The starting design is an 87-residue minibinder that lays two helices against a largely helical face of its target, large ribosomal subunit protein eL8.

Target sequence: MAIYVKFQTPKEVQDLAYDLVEKARDTGKISKGANEVTKQVERGQAKLVVMAEDISPEEILAHMPVLCEEKNIPYAYVSSKDELGTSAGLHISTAAVAVLNPGKDKTTLETLVKKTSELKEQ

Starting binder: SAEELFRRVRRDFIRIVELFLKRIEKVAGEGDEPEARRLLRFYRLFIYYYRAFREMERNRELSERELRRILAVLRVFEEKLMEWGDQ

Backbone model:
């Protein structure tokens, strides 16, 4: 596992994360990219952070779990930076996405927060 | 106050992370793989140091003197990083 991946995420949970990113993009608000996500986490604006597990060099996201823990912001992992980029509406990959507002999909956000909290405690 | 010092520690941490990531991107773009690897190892040390500080702070309340020492160590990391870019 990459140094920033703190727990293994089942495929079904990853699919929820991709879905939430898409729906928050369409009906809510997201931020995209490691730098913008870092700023939103530091500002306390992120409701959830989604990170790709396949980032190289992996050190680019080394700070993100630490910062999220400090700010009590939940975080989740997905396997593919390319899929995460597509879910965020990009033509390129992205390392991370912050959900600032889930829009109409508050239920998926709540489910992801619960599931990632359970995975983190294992 | 200890609260003010802790906020400064967090702010300095974020600023130094941004400096690291910009420097790593620049060195990687220049194609100097050995230098990029050295910089990534230095960044790992910085993150491990901050994480150790946070674990200690969770276990007990740190004094203002201890927080000032942490700020001084963060400054050392920043200064070494700035010298890195000057060479």
């Amino acid at each position: 596992m990459a140094i920033y991946v703190k727990f293994q995420t089942p495929k079904e949970v990853q699919d929820l994360a991709y879905d939430l990113v898409e729906k928050a993009r369409d009906t809510g608000k997201i931020s995209k990219g490691a730098n913008e996500v870092t700023k939103q986490v530091e500002r306390g604006q992120a409701k959830l952070v989604v990170m790709a597990e396949d980032i190289s060099p992996e050190e680019i996201l080394a700070h993100m779990p630490v910062l999220c823990e400090e700010k009590n912001i939940p975080y989740a992992y997905v396997s593919s930076k390319d899929e995460l980029g597509t879910s965020a509406g990009l033509h390129i990959s992205t390392a991370a996405v912050a959900v600032l507002n889930p829009g109409k999909d508050k239920t998926t956000l709540e489910t992801l927060v619960k599931k990632t909290s359970e995975l983190k405690e294992q | 106050s200890a609260e003010e010092l802790f906020r400064r520690v967090r702010r300095d941490f974020i600023r130094i992370v941004e400096l690291f990531l910009k420097r790593i991107e620049k060195v990687a773009g220049e194609g100097d793989e050995p230098e990029a690897r050295r910089l990534l190892r230095f960044y790992r040390l910085f993150i491990y140091y901050y994480r150790a500080f946070r674990e200690m702070e969770r276990n007990r309340e740190l004094s203002e003197r201890e927080l000032r020492r942490i700020l001084a160590v963060l400054r050392v990391f920043e200064e070494k990083l700035m010298e890195w870019g000057d060479q």

On the binder's first helix, I14 rests against target E42 and L67, V17 against target H63, and L21 against target I60. On the second, L40, Y43, I47 and Y50 follow the target from P57 to E70. Binder R44 forms salt bridges with target E58 and E59, as binder R10 and R54 do with target E70. Binder R10 and R51 also lie near target K71 and K6, respectively.

All structures and changes in binding here are computed, not measured. Each round mutates the running best binder and is compared with it.

## Round 1: E18D and R54T

Q: Is E18D with R54T a predicted gain, a loss, or neutral for binding?

A: Neutral. Binder E18 only grazes target K39, and the shorter aspartate has no steady contact. Threonine gives up binder R54's salt bridge to target E70 and just brushes V66 and E70, which suggests the bridge is dispensable. Neither mutation is kept.

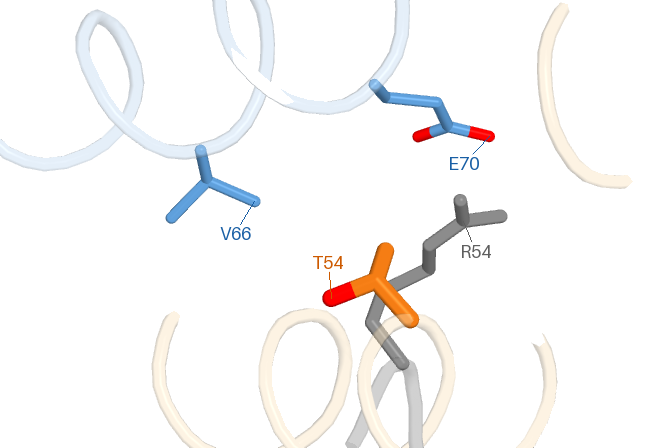
R54T beside target V66 and E70, with the old side chain gray, the new one orange and target residues blue. Dashes in these pictures mark polar contacts in a single prediction; the description keeps to bonds found in a majority of the models.

## Round 2: R54V

Q: Does R54V compromise predicted binding relative to the running best?

A: No, it roughly matches it. Valine trades the salt bridge for packing against target V66 and E70, while binder E57 comes near the like-charged E70. Nonpolar contact may offset the poorer electrostatics. The starting design stays.

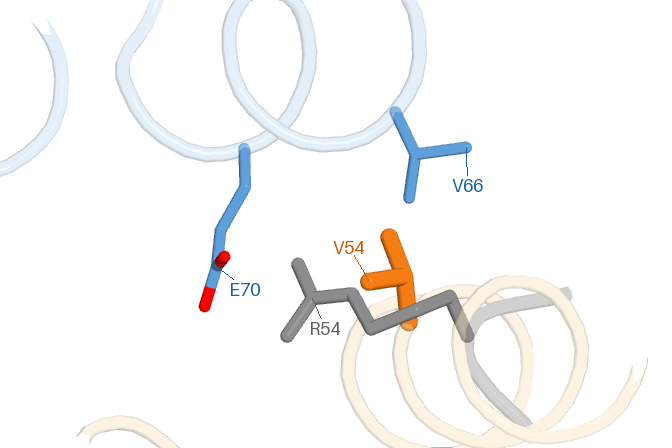
R54V with target V66 and E70.

## Round 3: A28M and R54V

Q: Would A28M with R54V likely weaken the binder's hold?

A: Unlikely; the hold is predicted to tighten. Binder A28 has no steady contact, but the longer methionine reaches target P57, whose ring offers a nonpolar surface. Binder V54 again meets target V66 and E70. Since R54V alone is neutral, A28M probably supplies the gain. Both carry forward.

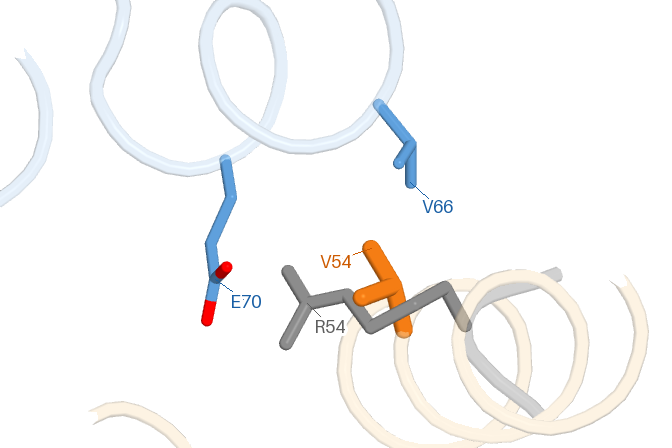
R54V next to target V66 and E70.

## Round 4: R51E

Q: Could you help me understand how R51E affects recognition of the target?

A: Predicted recognition improves greatly. Arginine puts a positive charge beside target K6, whereas glutamate forms a salt bridge with it and still lies against target V66. Turning repulsion into attraction is the likely reason. Binder R58 also gains a hydrogen bond to the backbone of target E69. R51E is kept.

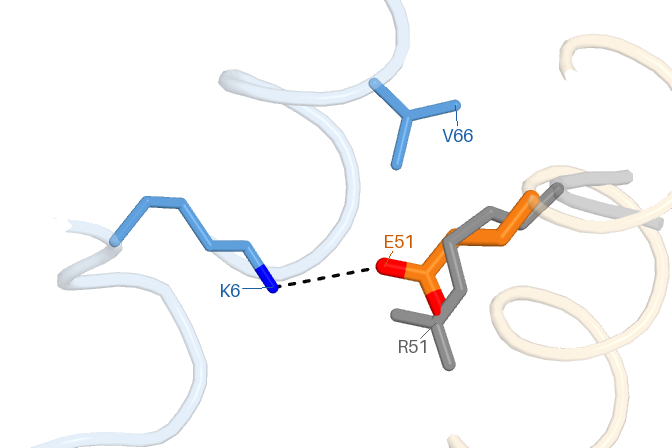
R51E with target K6 and V66.

## Round 5: V17F

Q: How does V17F alter the interaction between binder and target?

A: The modelled interaction is greatly diminished. Both side chains touch target H63, but the bulky ring may push the helices out of position. Binder E18 and L21 pick up contacts, while binder E51 loses its bridge to target K6 and binder R44 leaves target I3. Valine stays.

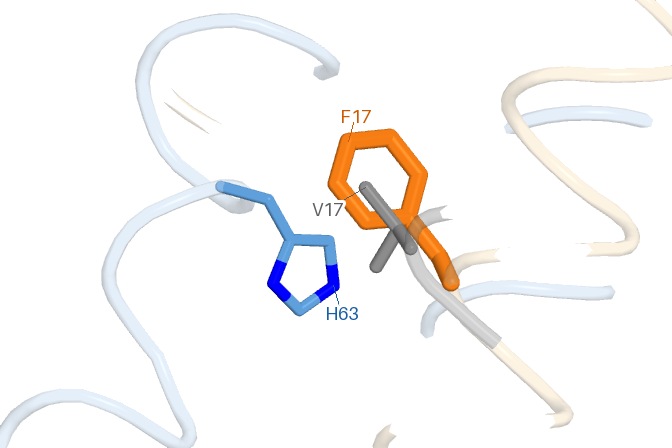
V17F beside target H63.

## Round 6: E18F

Q: Should E18F be labelled a gain, a loss, or neutral?

A: A predicted gain. Where glutamate only skims target K39, phenylalanine settles against T38 and K39. The ring probably covers the threonine's methyl group and the lysine's hydrocarbon stem, showing that polar residues can offer nonpolar surface. E18F joins the running best.

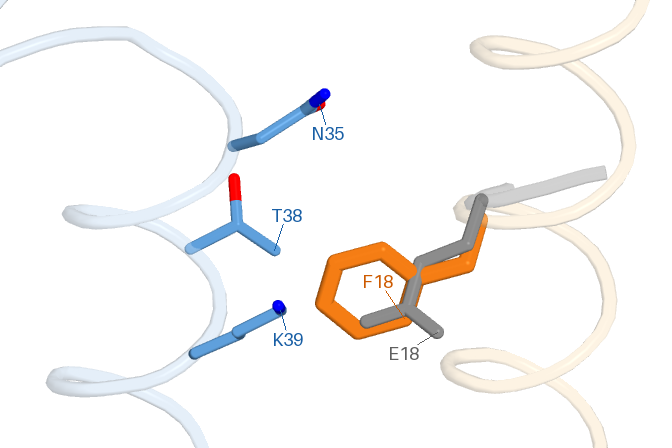
E18F with target N35, T38 and K39.

## Round 7: L40N

Q: Is L40N expected to compromise binding?

A: Yes, severely. Leucine lies against target P57 and E59. Asparagine stays on E59 and hydrogen-bonds to it, but leaves P57. In this design, the new bond apparently fails to repay the lost nonpolar packing. The mutation is set aside.

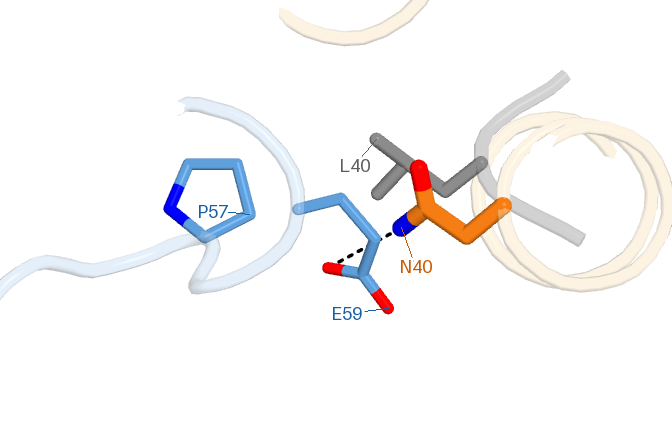
L40N with target P57 and E59.

## Round 8: F20Y

Q: Would F20Y be likely to loosen the binder's grip?

A: Yes, the predicted grip weakens. Tyrosine adds a hydroxyl to the ring, but neither residue touches the target steadily, so the contacts do not explain the loss. The running best is unchanged.

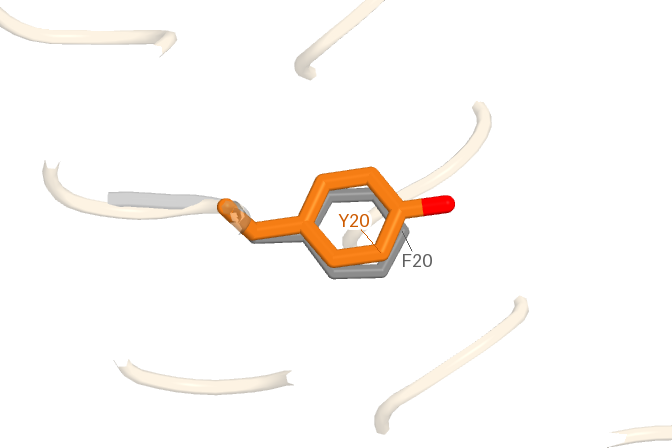
F20Y, with no target residue close enough to be drawn.

## Round 9: R10Y, I47Y and Y50I

Q: What do R10Y, I47Y and Y50I together do to recognition?

A: Predicted recognition suffers badly. Binder Y10 extends the arginine's contact with target E70 to L67 and K71. However, binder Y47 keeps target A62 but loses H63, and binder I50 gives up both the packing on target V66 and the hydrogen bond to E70. Binder Y43 also loses its hydrogen bond to target H63. No single mutation can be blamed, and none is kept.

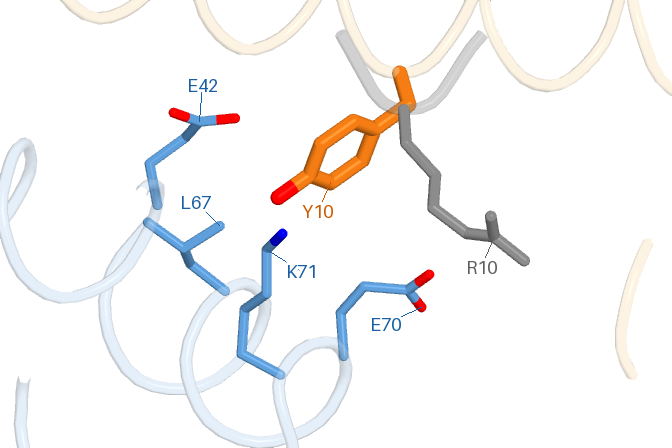
R10Y with target E42, L67, E70 and K71.

## Round 10: R58K

Q: How does the R58K substitution change the interaction?

A: The computed interaction is about the same. Lysine preserves the arginine's salt bridge to target E69, so either positive side chain seems to serve. Arginine stays.

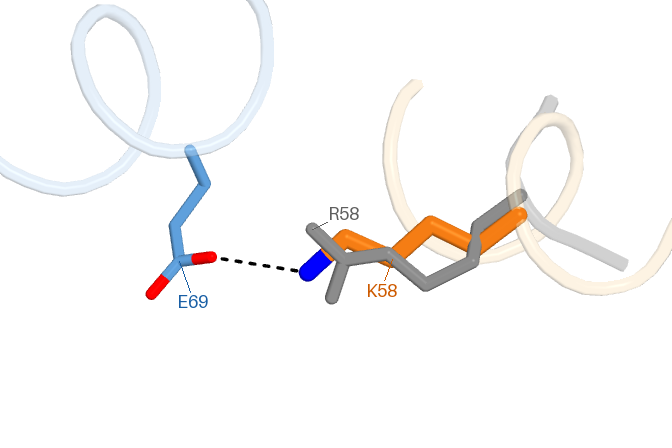
R58K beside target E69.

## Round 11: I47L

Q: Does I47L count as a gain, a loss, or neutral?

A: A large predicted loss. Leucine touches target A62 and H63, as isoleucine does, yet binder E51 loses its bridge to target K6. Moving the side chain's branch farther from the backbone may change how the helix sits. Isoleucine stays.

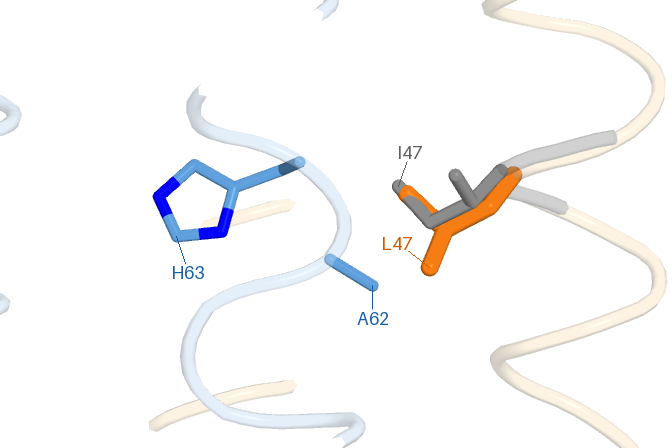
I47L with target A62 and H63.

## Round 12: F20Y, L40N and E57M

Q: Do F20Y, L40N and E57M together compromise predicted binding?

A: No, they improve it. Binder Y20 now reaches target E59, while binder N40 touches E59 but gives up target P57. Binder M57 replaces a negative charge near target E70 with packing against it. Binder Y43 loses its hydrogen bond to target H63.

F20Y and L40N each do harm alone. Relief of repulsion by E57M may outweigh them, or they may work together around target E59; without E57M on its own, the credit cannot be divided. All three carry forward.

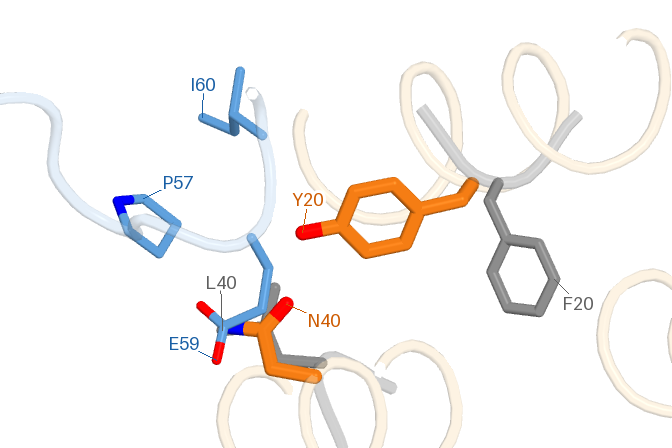
L40N and F20Y with target P57, E59 and I60.

## Round 13: V17S

Q: Would V17S likely compromise the hold on the target?

A: Yes, the predicted hold is much weaker. Serine still touches target H63, but is smaller and more polar than valine. Since phenylalanine also fares badly, the site seems to need a nonpolar side chain of modest size. Valine stays.

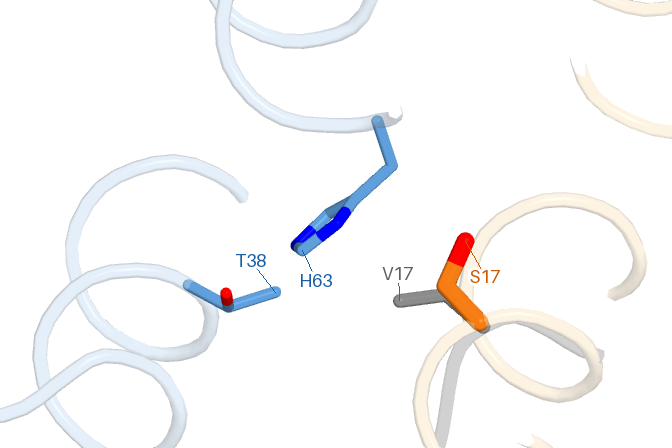
V17S with target T38 and H63.

## Round 14: I47V

Q: Can you explain the effect of I47V on recognition?

A: Predicted recognition looks essentially the same. Valine keeps target A62 and H63, binder Y43 regains its hydrogen bond to H63, and binder L21 shifts from target I60 to H63. Unlike leucine, valine shares isoleucine's branch next to the backbone, so shape may matter more than size. I47V is not adopted.

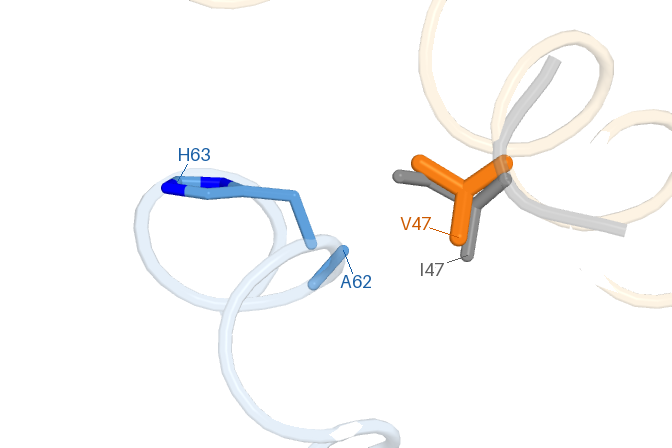
I47V with target A62 and H63.

## Round 15: I14M

Q: In what way does I14M alter the interaction?

A: It leaves the modelled interaction about level. Methionine covers target E42 and L67, as isoleucine does, suggesting some freedom in nonpolar shape here. A new salt bridge from binder R10 to target E42 brings no clear benefit. Isoleucine stays.

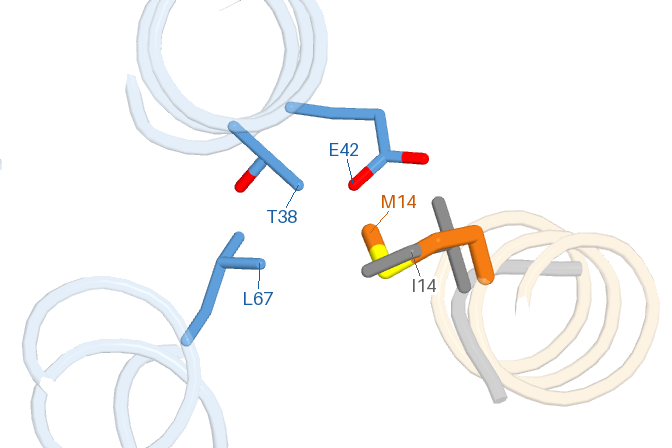
I14M with target T38, E42 and L67.

## Round 16: Y43N

Q: Gain, loss, or neutral: which label fits Y43N?

A: A large predicted loss. Tyrosine lies against target E59, which the short asparagine hardly reaches, and binder E51 loses its bridge to target K6. The ring may both cover E59 and help seat the helix. Tyrosine stays.

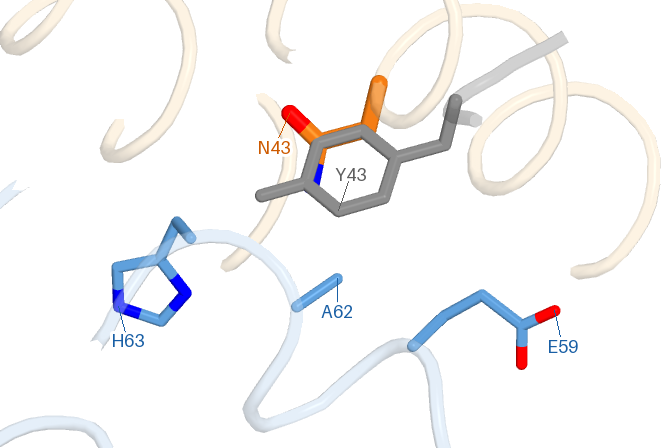
Y43N with target E59, A62 and H63.

## Round 17: V17I

Q: Does V17I compromise binding compared with the running best?

A: No, predicted binding is similar. Isoleucine keeps valine's contact with target H63, and binder R10 gains a bridge to target E42. The site apparently has room for an extra carbon, though not for a ring. V17I is not adopted.

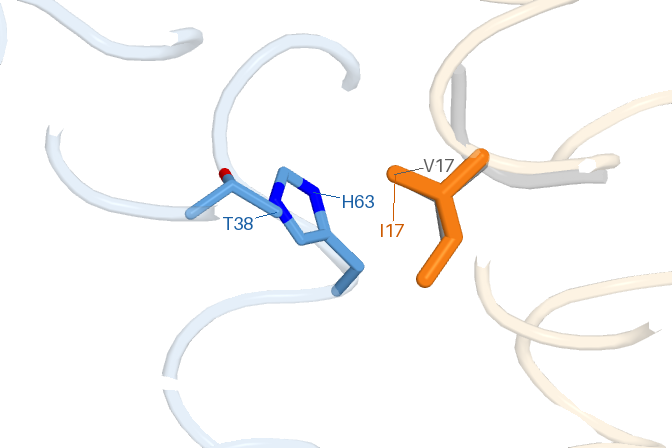
V17I with target T38 and H63.

## Round 18: R58K

Q: Would R58K likely weaken the hold of the current running best?

A: Unlikely; the predicted hold stays about the same. Binder R58 now hydrogen-bonds to target N72 and the backbone of E69. Lysine loses those bonds but keeps the packing and salt bridge with target E69, so the bonds appear to add little. Arginine stays.

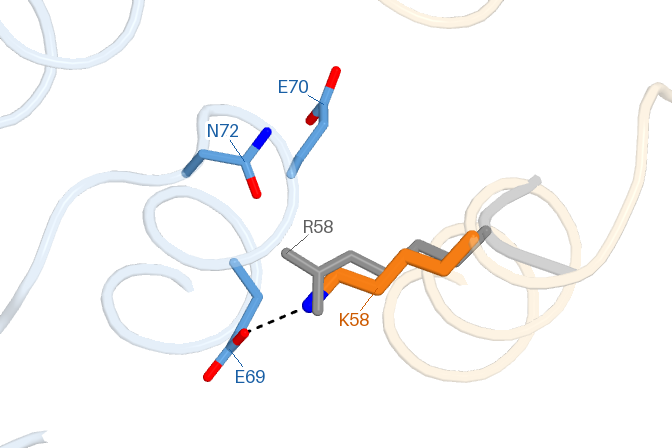
R58K with target E69, E70 and N72.

## Round 19: Y20K and L21I

Q: How do Y20K and L21I together affect recognition?

A: Predicted recognition suffers greatly. Despite its opposite charge, binder K20 only grazes target E59, where tyrosine packs. Binder I21 leaves the leucine's partner, target I60, for N35, T38 and H63. Binder Y43 also loses target E59. Either mutation could be responsible, and neither is kept.

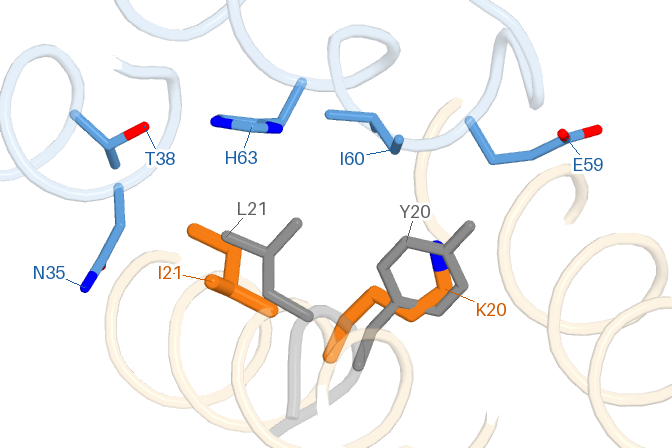
Y20K and L21I with target N35, T38, E59, I60 and H63.

## What this target wants

The overall best is the round 12 design, carrying E18F, F20Y, A28M, L40N, R51E, R54V and E57M. It is predicted to bind far better than the start, with a confidently modelled interface.

Final binder: SAEELFRRVRRDFIRIVFLYLKRIEKVMGEGDEPEARRLNRFYRLFIYYYEAFVEMMRNRELSERELRRILAVLRVFEEKLMEWGDQ

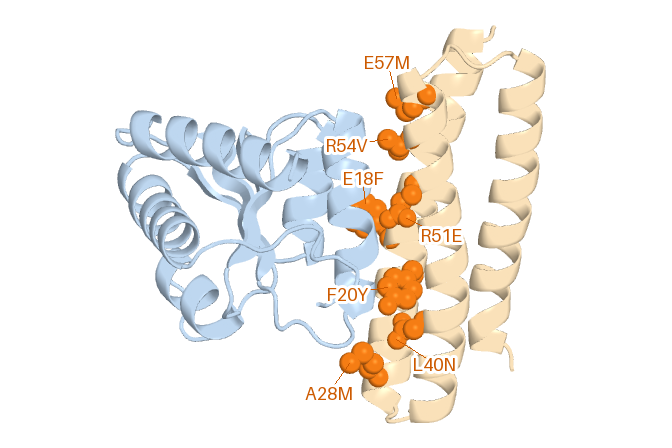
The final complex, with the target pale blue, the binder pale orange and side chains that differ from the start as orange spheres.

At the centre, around target A62 and H63, the predictions favor valine or isoleucine at binder positions 17 and 47. They also favor tyrosine at binder 43 against target E59, and accept isoleucine or methionine at binder 14 against target E42 and L67. Toward the edges, they reward phenylalanine at binder 18 over target T38 and K39, and probably methionine at binder 28 on target P57.

For charges, the predictions favor glutamate at binder 51 facing target K6, and accept arginine or lysine at binder 58 facing target E69. Binder R44's bridges to target E58 and E59 remain, though never tested alone. Binder 54 needs no charge, and Y20, N40 and M57 are supported only as a set.

The predictions argue against a positive charge beside target K6, a bulky ring or small polar residue at binder 17, leucine at binder 47, asparagine at binder 43, and F20Y or L40N alone.